# Fitting an antibody to the mixed surface of an acyl carrier protein

A surface that sets hydrophobic side chains beside acidic ones poses a chemical problem: burying the former releases ordered water, whereas stripping water from the latter costs energy. The site on this actinomycete acyl carrier protein, built from helices and adjoining loops, was such a surface. The binder was an antibody Fv, with VH and VL each numbered sequentially.

Target sequence: MPVADRLHSVFVTALELVPDDDVEHLQHRDHPRWDSLGHLALVVAIEDEFEVELTSDQLIGISSFAAALSTLRELGVRD

Starting Fv: VH: QVQLVQSGAELKKPGSSVKVSCKASGYTFSNFPVNWVKQAPGQGLEWIGRINAKNGETHYNQDFKDKATLTVDKSTNTAYMELSSLRSEDTAVYYCARDYRRSPGDWGQGTLVTVSS VL: DIQMTQSPSTLSASVGDRVTITCKASENIMAFLSWYQQKPGKAPKLLIYGAIVLVTGVPSRFSGSGSGTDFTLTISSLQPDDFATYYCGQFFSPPTTFGQGTKVEVK

Here is the predicted structure of the unmutated complex.
Amino acid sequence: MPVADRLHSVFVTALELVPDDDVEHLQHRDHPRWDSLGHLALVVAIEDEFEVELTSDQLIGISSFAAALSTLRELGVRD
Amino acid sequence: QVQLVQSGAELKKPGSSVKVSCKASGYTFSNFPVNWVKQAPGQGLEWIGRINAKNGETHYNQDFKDKATLTVDKSTNTAYMELSSLRSEDTAVYYCARDYRRSPGDWGQGTLVTVSS
Amino acid sequence: DIQMTQSPSTLSASVGDRVTITCKASENIMAFLSWYQQKPGKAPKLLIYGAIVLVTGVPSRFSGSGSGTDFTLTISSLQPDDFATYYCGQFFSPPTTFGQGTKVEVK
């Protein structure tokens, strides 16, 4: 399964998103479910799904779906 | 239920080494990092390091990088910590702890290591 | 390293009291903070993760609040089982660091 599809599922589940939420345009702190606690839930879910450990700079930098996907690619996560 | 059972107390001489074991059960061992934490008598908690139970990758507190060596044996679901060149200030209770939501969550019962002449 | 500072270091209280313990991080750690309870001769027990999320089986009289640098553990009505030492710990950035502890003892 493509990394982007797996990551999309992680966002939906961890942030408790509904079908109307546009995952690819979510921003940290702009969506009510993506607050500080939501961010922790998302990070834990990403680390679990992709078997990676994120640094603090990477945690801060994951402010959108695109940023998360880019971070995973930099960590060597492949389709 | 998650359980971490540590090896028994150790009485060691200065300059020797000790290897503490932490046997895990009740969960898939390789899926969760194991932390090691020091608590000197009457003191607080000091993180030693963490080991990825799948691939053996380690992150050490810099204060312990020349003191502690963390390993895992996936075939026995056991994490190990070896302390080298023991000194009196290494006297402490040592805990292993499995990650829970990115933090040390499920803790072993502790292993007292006493370093005495 | 991110330093965690708890206050007070020692707190004398009676059964039924509302107890408040604070923890300050030297840097923004978002919600990446946990609270632990430790009784003499026992391992620490995780009470709260994510600053506010109560671990299953922990009594509802425990609650956490805060985000960023300032965090609070509250015990709404202290019970005999709650006399213990409490630690905060951050897991935002290695090394994981703990506060120095707050001993809650009988008045």

All structures and binding outcomes here were computed predictions, with no measured affinities behind them.

## 1. VH R101V

With VH R101V, in CDR-H3, predicted affinity increased. The starting Fv had no reliable binding pose, whereas Val101 settled against target Leu40. A nonpolar side chain probably suited this hydrophobic helix face better than a charged one. This design became the running best.

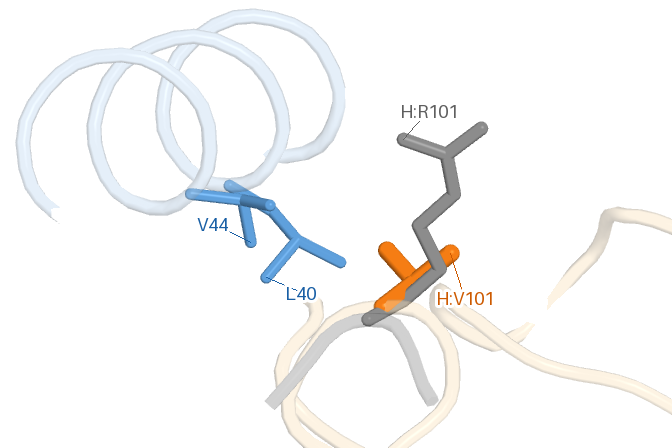
VH R101V near target Leu40 and Val44, with the old side chain gray, the new one orange and target residues blue. Each close-up shows one of several predicted models, with close polar atoms joined by dashes; the text counts only contacts that most of the models share.

## 2. VH K54R

VH K54R left predicted affinity essentially unchanged. At this CDR-H2 position, lysine and arginine each formed a salt bridge with target Glu51, so either positive group seemed adequate. Lys54 stayed.

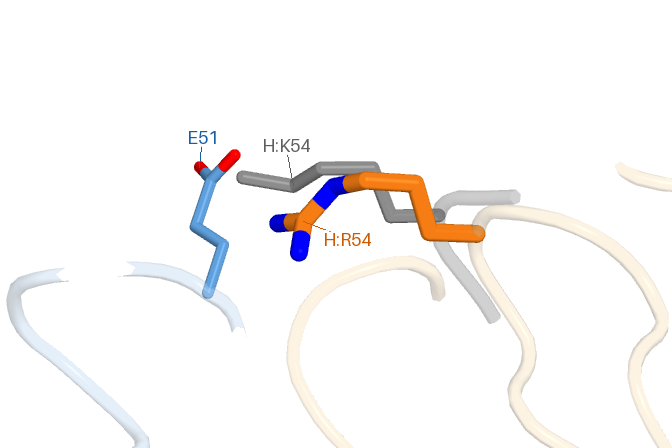
VH K54R beside target Glu51.

## 3. VH K54R / VL A31V

The predicted effect of VH K54R / VL A31V was neutral. Arg54 kept the salt bridge to target Glu51 and also leaned against that residue. In CDR-L1, Ala31 had touched target Ser36, and the larger valine reached Leu37 too. The added contact brought no evident gain, and neither replacement was retained.

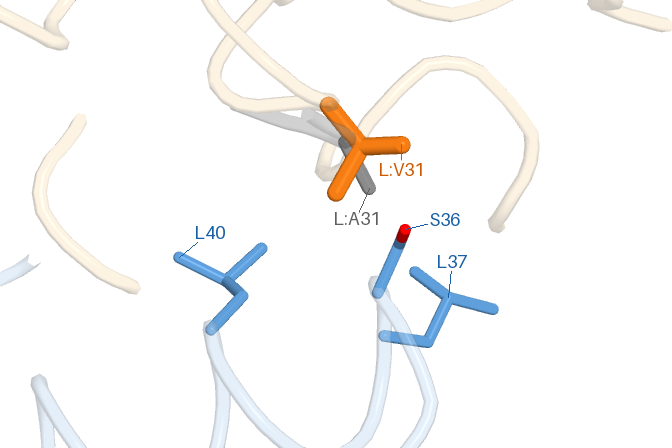
VL A31V with target Ser36, Leu37 and Leu40.

## 4. VH H59I / VL F32A

VH H59I / VL F32A was predicted to bind far worse, and no dependable pose remained. In CDR-H2, His59 had hydrogen-bonded to target Glu53, which an isoleucine side chain cannot do. In CDR-L1, Phe32 had covered target Leu40, Val43 and Leu59, too broad a patch for alanine. Either loss could have been responsible.

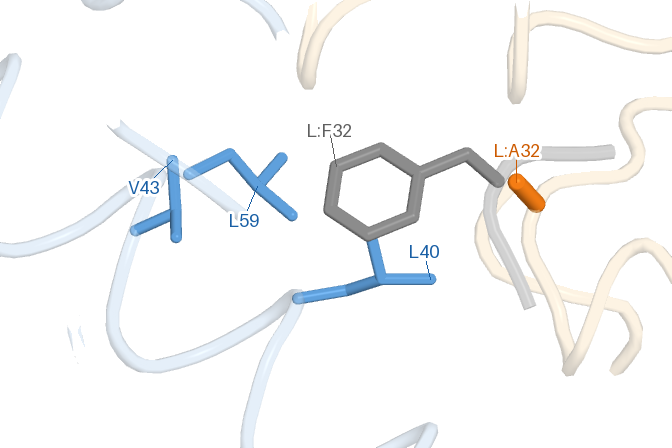
VL F32A with target Leu40, Val43 and Leu59.

## 5. VH T28N

Predicted affinity held level with VH T28N. Neither threonine nor asparagine made lasting target contact from this CDR-H1 position, and the running best stood.

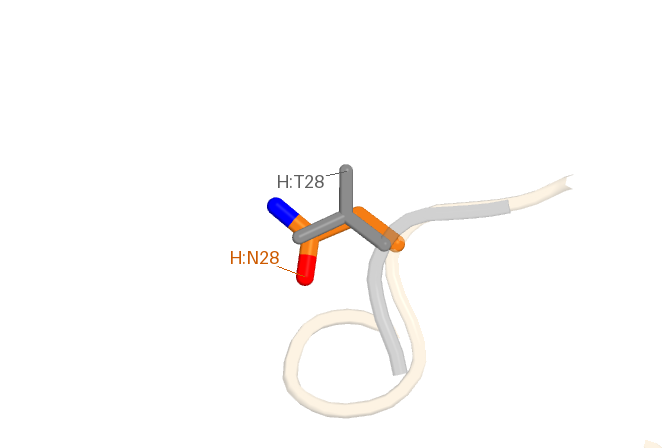
VH T28N, with no target residue close enough to draw.

## 6. VL M30R/S93A

VL M30R/S93A sharply decreased predicted affinity, leaving the pose uncertain. Met30 of CDR-L1 had rested on target His39, while Ser93 of CDR-L3 had only grazed target Ser56. Putting a charge in place of methionine's nonpolar contact was a plausible cause, but neither replacement was tested alone.

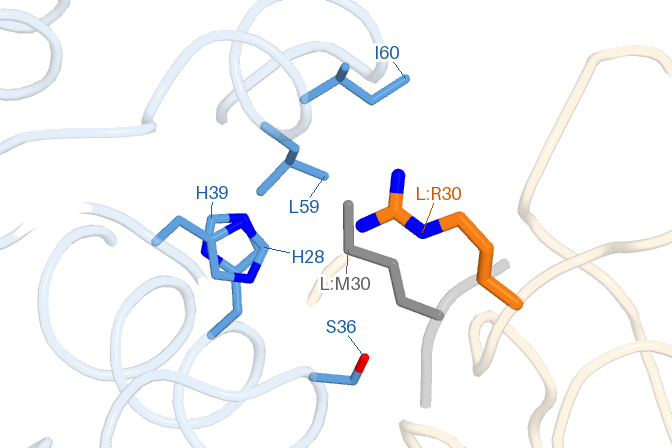
VL M30R among target His28, Ser36, His39, Leu59 and Ile60.

## 7. VH H59A / VL F92K

For VH H59A / VL F92K, the predicted effect was strongly negative, with no trustworthy pose. Alanine could not supply His59's hydrogen bond to target Glu53. Phe92 of CDR-L3 had lain across target Ser56, Leu59 and Ile60, a largely nonpolar patch ill suited to lysine's charge. Their shares of the loss could not be separated.

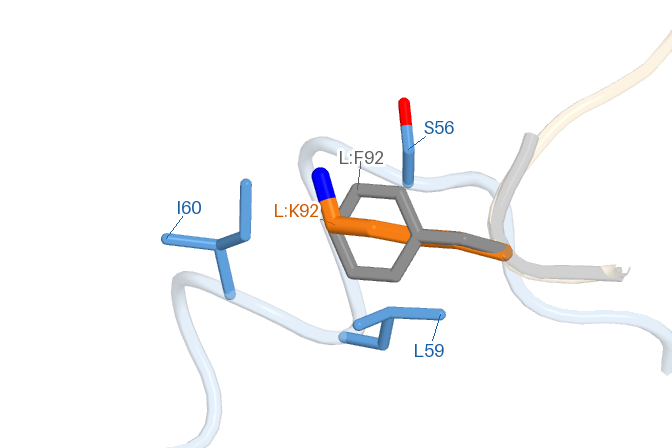
VL F92K, overlaid on the earlier pose, with target Ser56, Leu59 and Ile60.

## 8. VH R102Y

VH R102Y was expected to reduce affinity greatly, and the binding mode became undefined. Arg102 of CDR-H3 had lain against target Val44, formed a salt bridge with Glu47 and hydrogen-bonded to the Leu54 backbone. Tyrosine offered bulk and a hydroxyl, but no charge to pair with the glutamate.

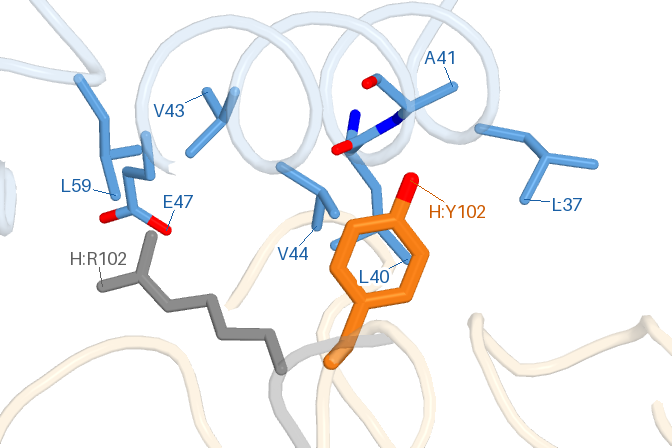
VH R102Y, overlaid on the earlier pose, near target Leu40, Val43, Val44 and Glu47.

## 9. VH R102S

VH R102S was likewise predicted to bind far worse, without a settled pose. Serine lacked both the charge and the length with which arginine had reached target Glu47 and Leu54. Since neither a large nor a small neutral residue substituted, the position probably needed a long, positive side chain.

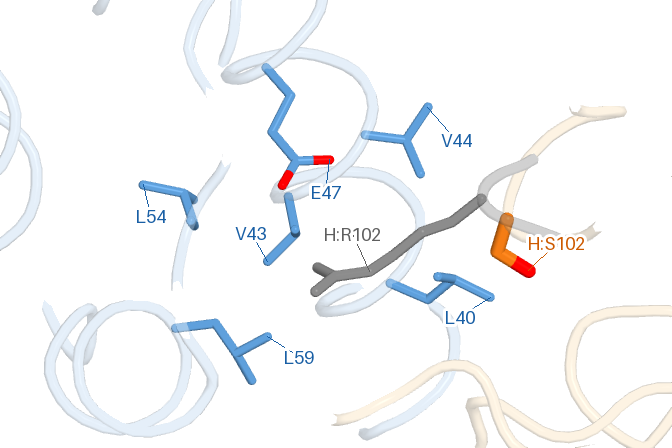
VH R102S, overlaid on the earlier pose, near target Val44, Glu47 and Leu54.

## 10. VL G50S/F92L

Predicted affinity fell steeply with VL G50S/F92L, and no reliable pose emerged. Gly50 of CDR-L2 had just brushed target Leu37 and Leu40, so serine may have crowded them. Leucine kept position 92 hydrophobic, but perhaps could not span target Ser56, Leu59 and Ile60 as the ring had. Both explanations remained possible.

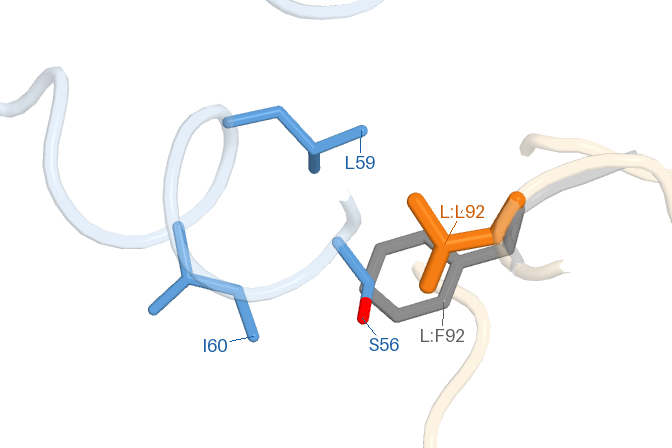
VL F92L, overlaid on the earlier pose, with target Ser56, Leu59 and Ile60.

## 11. VH P33K/V101M

VH P33K/V101M produced a large increase in predicted affinity. Pro33 of CDR-H1 had scarcely met target Glu53, whereas lysine lay against it and formed a salt bridge. Met101 contacted target Val44, where valine had contacted Leu40, and VL Met30 gained contact with target Ile60. Charge pairing and a longer nonpolar side chain may both have helped. The pair was carried into the new running best.

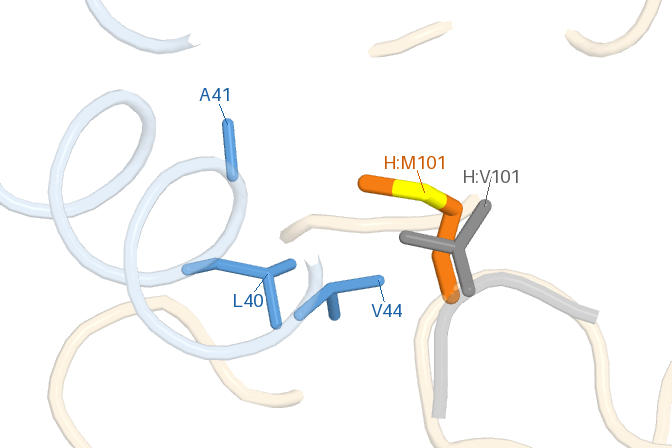
VH V101M with target Leu40, Ala41 and Val44.

## 12. VL I52V/F91Y

VL I52V/F91Y was predicted to bind worse. Ile52 of CDR-L2 had sat against target Leu37, which the shorter valine only skimmed. In CDR-L3, Tyr91 reached target Leu40, where phenylalanine had made no persistent contact. Weaker packing on Leu37 or the cost of burying a hydroxyl may have outweighed that addition.

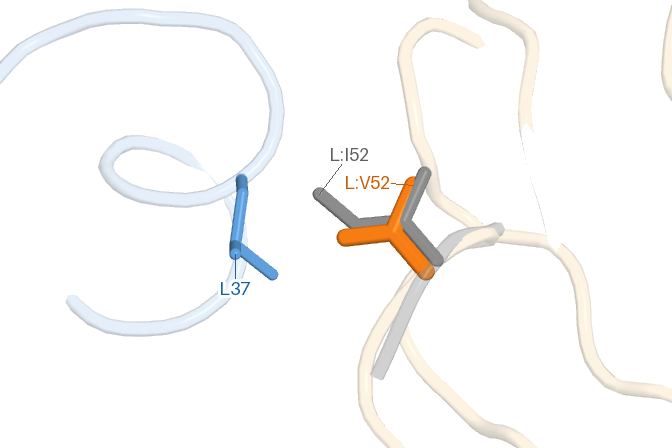
VL I52V beside target Leu37.

## 13. VH N52R / VL A31V

VH N52R / VL A31V was expected to enhance affinity, and became the running best. Asn52 of CDR-H2 had no stable contact. Arginine formed a salt bridge with target Glu53, lay against Glu51 and hydrogen-bonded to the backbone of Glu47 and Val52. VL Val31 again added target Leu37 to its Ser36 contact.

Elsewhere, VH Lys54, His59 and Met101 gained packing against target Glu51, Glu53 and Ala41, respectively. VL Met30 lost target Ile60, and VL Ser67 lost a hydrogen bond to target Ser36. The neutral result of design 3 suggested that arginine mattered more than valine, although it was never tested alone.

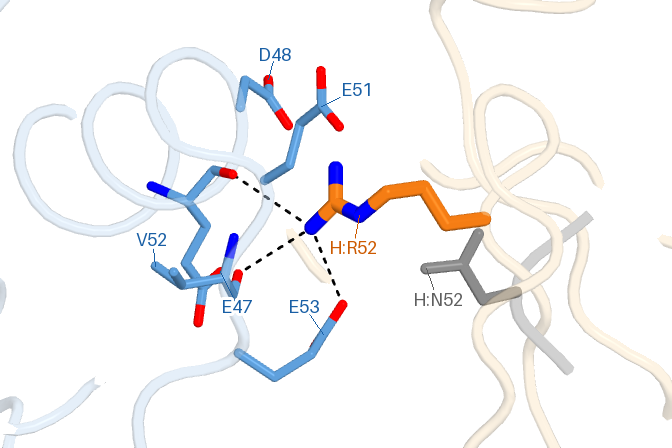
VH N52R with target Glu47, Glu51, Val52 and Glu53.

## 14. VH P104L / VL P94L

VH P104L / VL P94L made no appreciable difference to predicted affinity. Neither CDR3 position engaged the target steadily, before or after. VH Arg102 gained contact with target Leu40, while VH Arg52 lost its hydrogen bond to the target Glu47 backbone. Both prolines stayed.

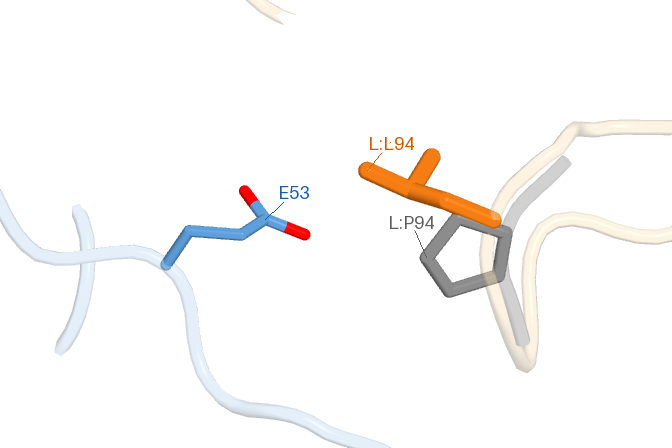
VL P94L near target Glu53.

## 15. VL F32L

The predicted effect of VL F32L was negative. Phenylalanine had spanned target Leu40 and Leu59, but leucine held only Leu40. VL Phe92 also lost target Leu59, although VL Met30 picked it up. This single replacement suggested that the ring's size and shape mattered beyond hydrophobicity, consistent with design 4.

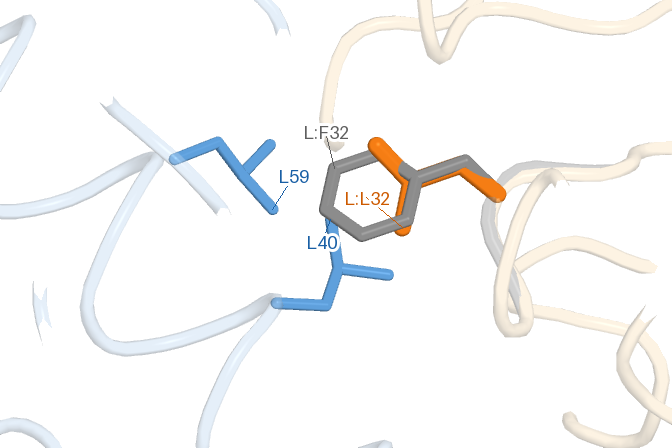
VL F32L with target Leu40 and Leu59.

## 16. VH K33Y/R50L

With VH K33Y/R50L, predicted affinity decreased substantially. Lys33 and Arg50, the latter in CDR-H2, had both formed salt bridges with target Glu53. Tyr33 still touched and hydrogen-bonded to it, but Leu50 made no lasting contact, and VH Arg52 lost its hydrogen bonds to the target Glu47 and Val52 backbone. Neutral groups apparently could not replace the positive cluster.

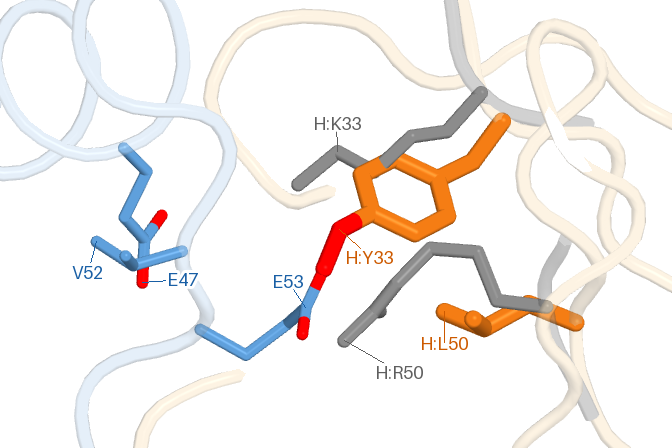
VH K33Y/R50L with target Glu47, Val52 and Glu53.

## 17. VH D99E

VH D99E was predicted to bind about as well as the running best. Lengthening this CDR-H3 side chain preserved its charge, and neither version steadily contacted the target. Asp99 was kept.

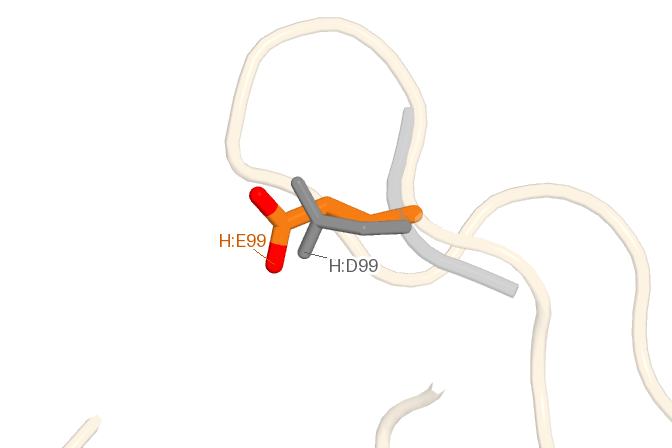
VH D99E, with no target residue within drawing range.

## What the target asked of a binder

Design 13 was best overall, with a confidently modelled interface and far higher predicted affinity than the start. It differed from the start by VH P33K/N52R/R101M and VL A31V.

Final Fv: VH: QVQLVQSGAELKKPGSSVKVSCKASGYTFSNFKVNWVKQAPGQGLEWIGRIRAKNGETHYNQDFKDKATLTVDKSTNTAYMELSSLRSEDTAVYYCARDYMRSPGDWGQGTLVTVSS VL: DIQMTQSPSTLSASVGDRVTITCKASENIMVFLSWYQQKPGKAPKLLIYGAIVLVTGVPSRFSGSGSGTDFTLTISSLQPDDFATYYCGQFFSPPTTFGQGTKVEVK

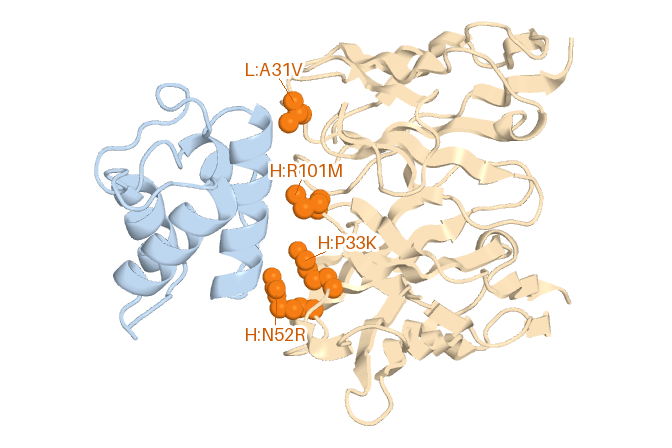
The final complex, with the target pale blue, the binder pale orange and side chains differing from the start as orange spheres.

Along the target's acidic stretch, the predictions favored long, positive VH side chains: Lys33, Arg50 and Arg52 around Glu53, lysine or arginine at 54 for Glu51, and Arg102 for Glu47. Arg52 and Arg102 also hydrogen-bonded to the target backbone, while VH His59 lay against Glu53.

On the hydrophobic helices, they favored nonpolar side chains with enough reach. VH Met101 covered target Ala41 and Val44, and VL Phe32 and Phe92 covered target Leu40, Leu59 and Ile60 between them. VL Val31, Ile52 and Val53 gathered around target Leu37, and VL Met30 met target His39.

The predictions argued against neutralizing VH Arg102 or the cluster around target Glu53, shrinking VL Phe32, or leaving arginine at VH 101. Less certainly, because the replacements came in pairs, they discouraged a charge at VL 30 or 92, a smaller residue at VL 52 or 92, a larger one at VL 50, and the loss of VH His59.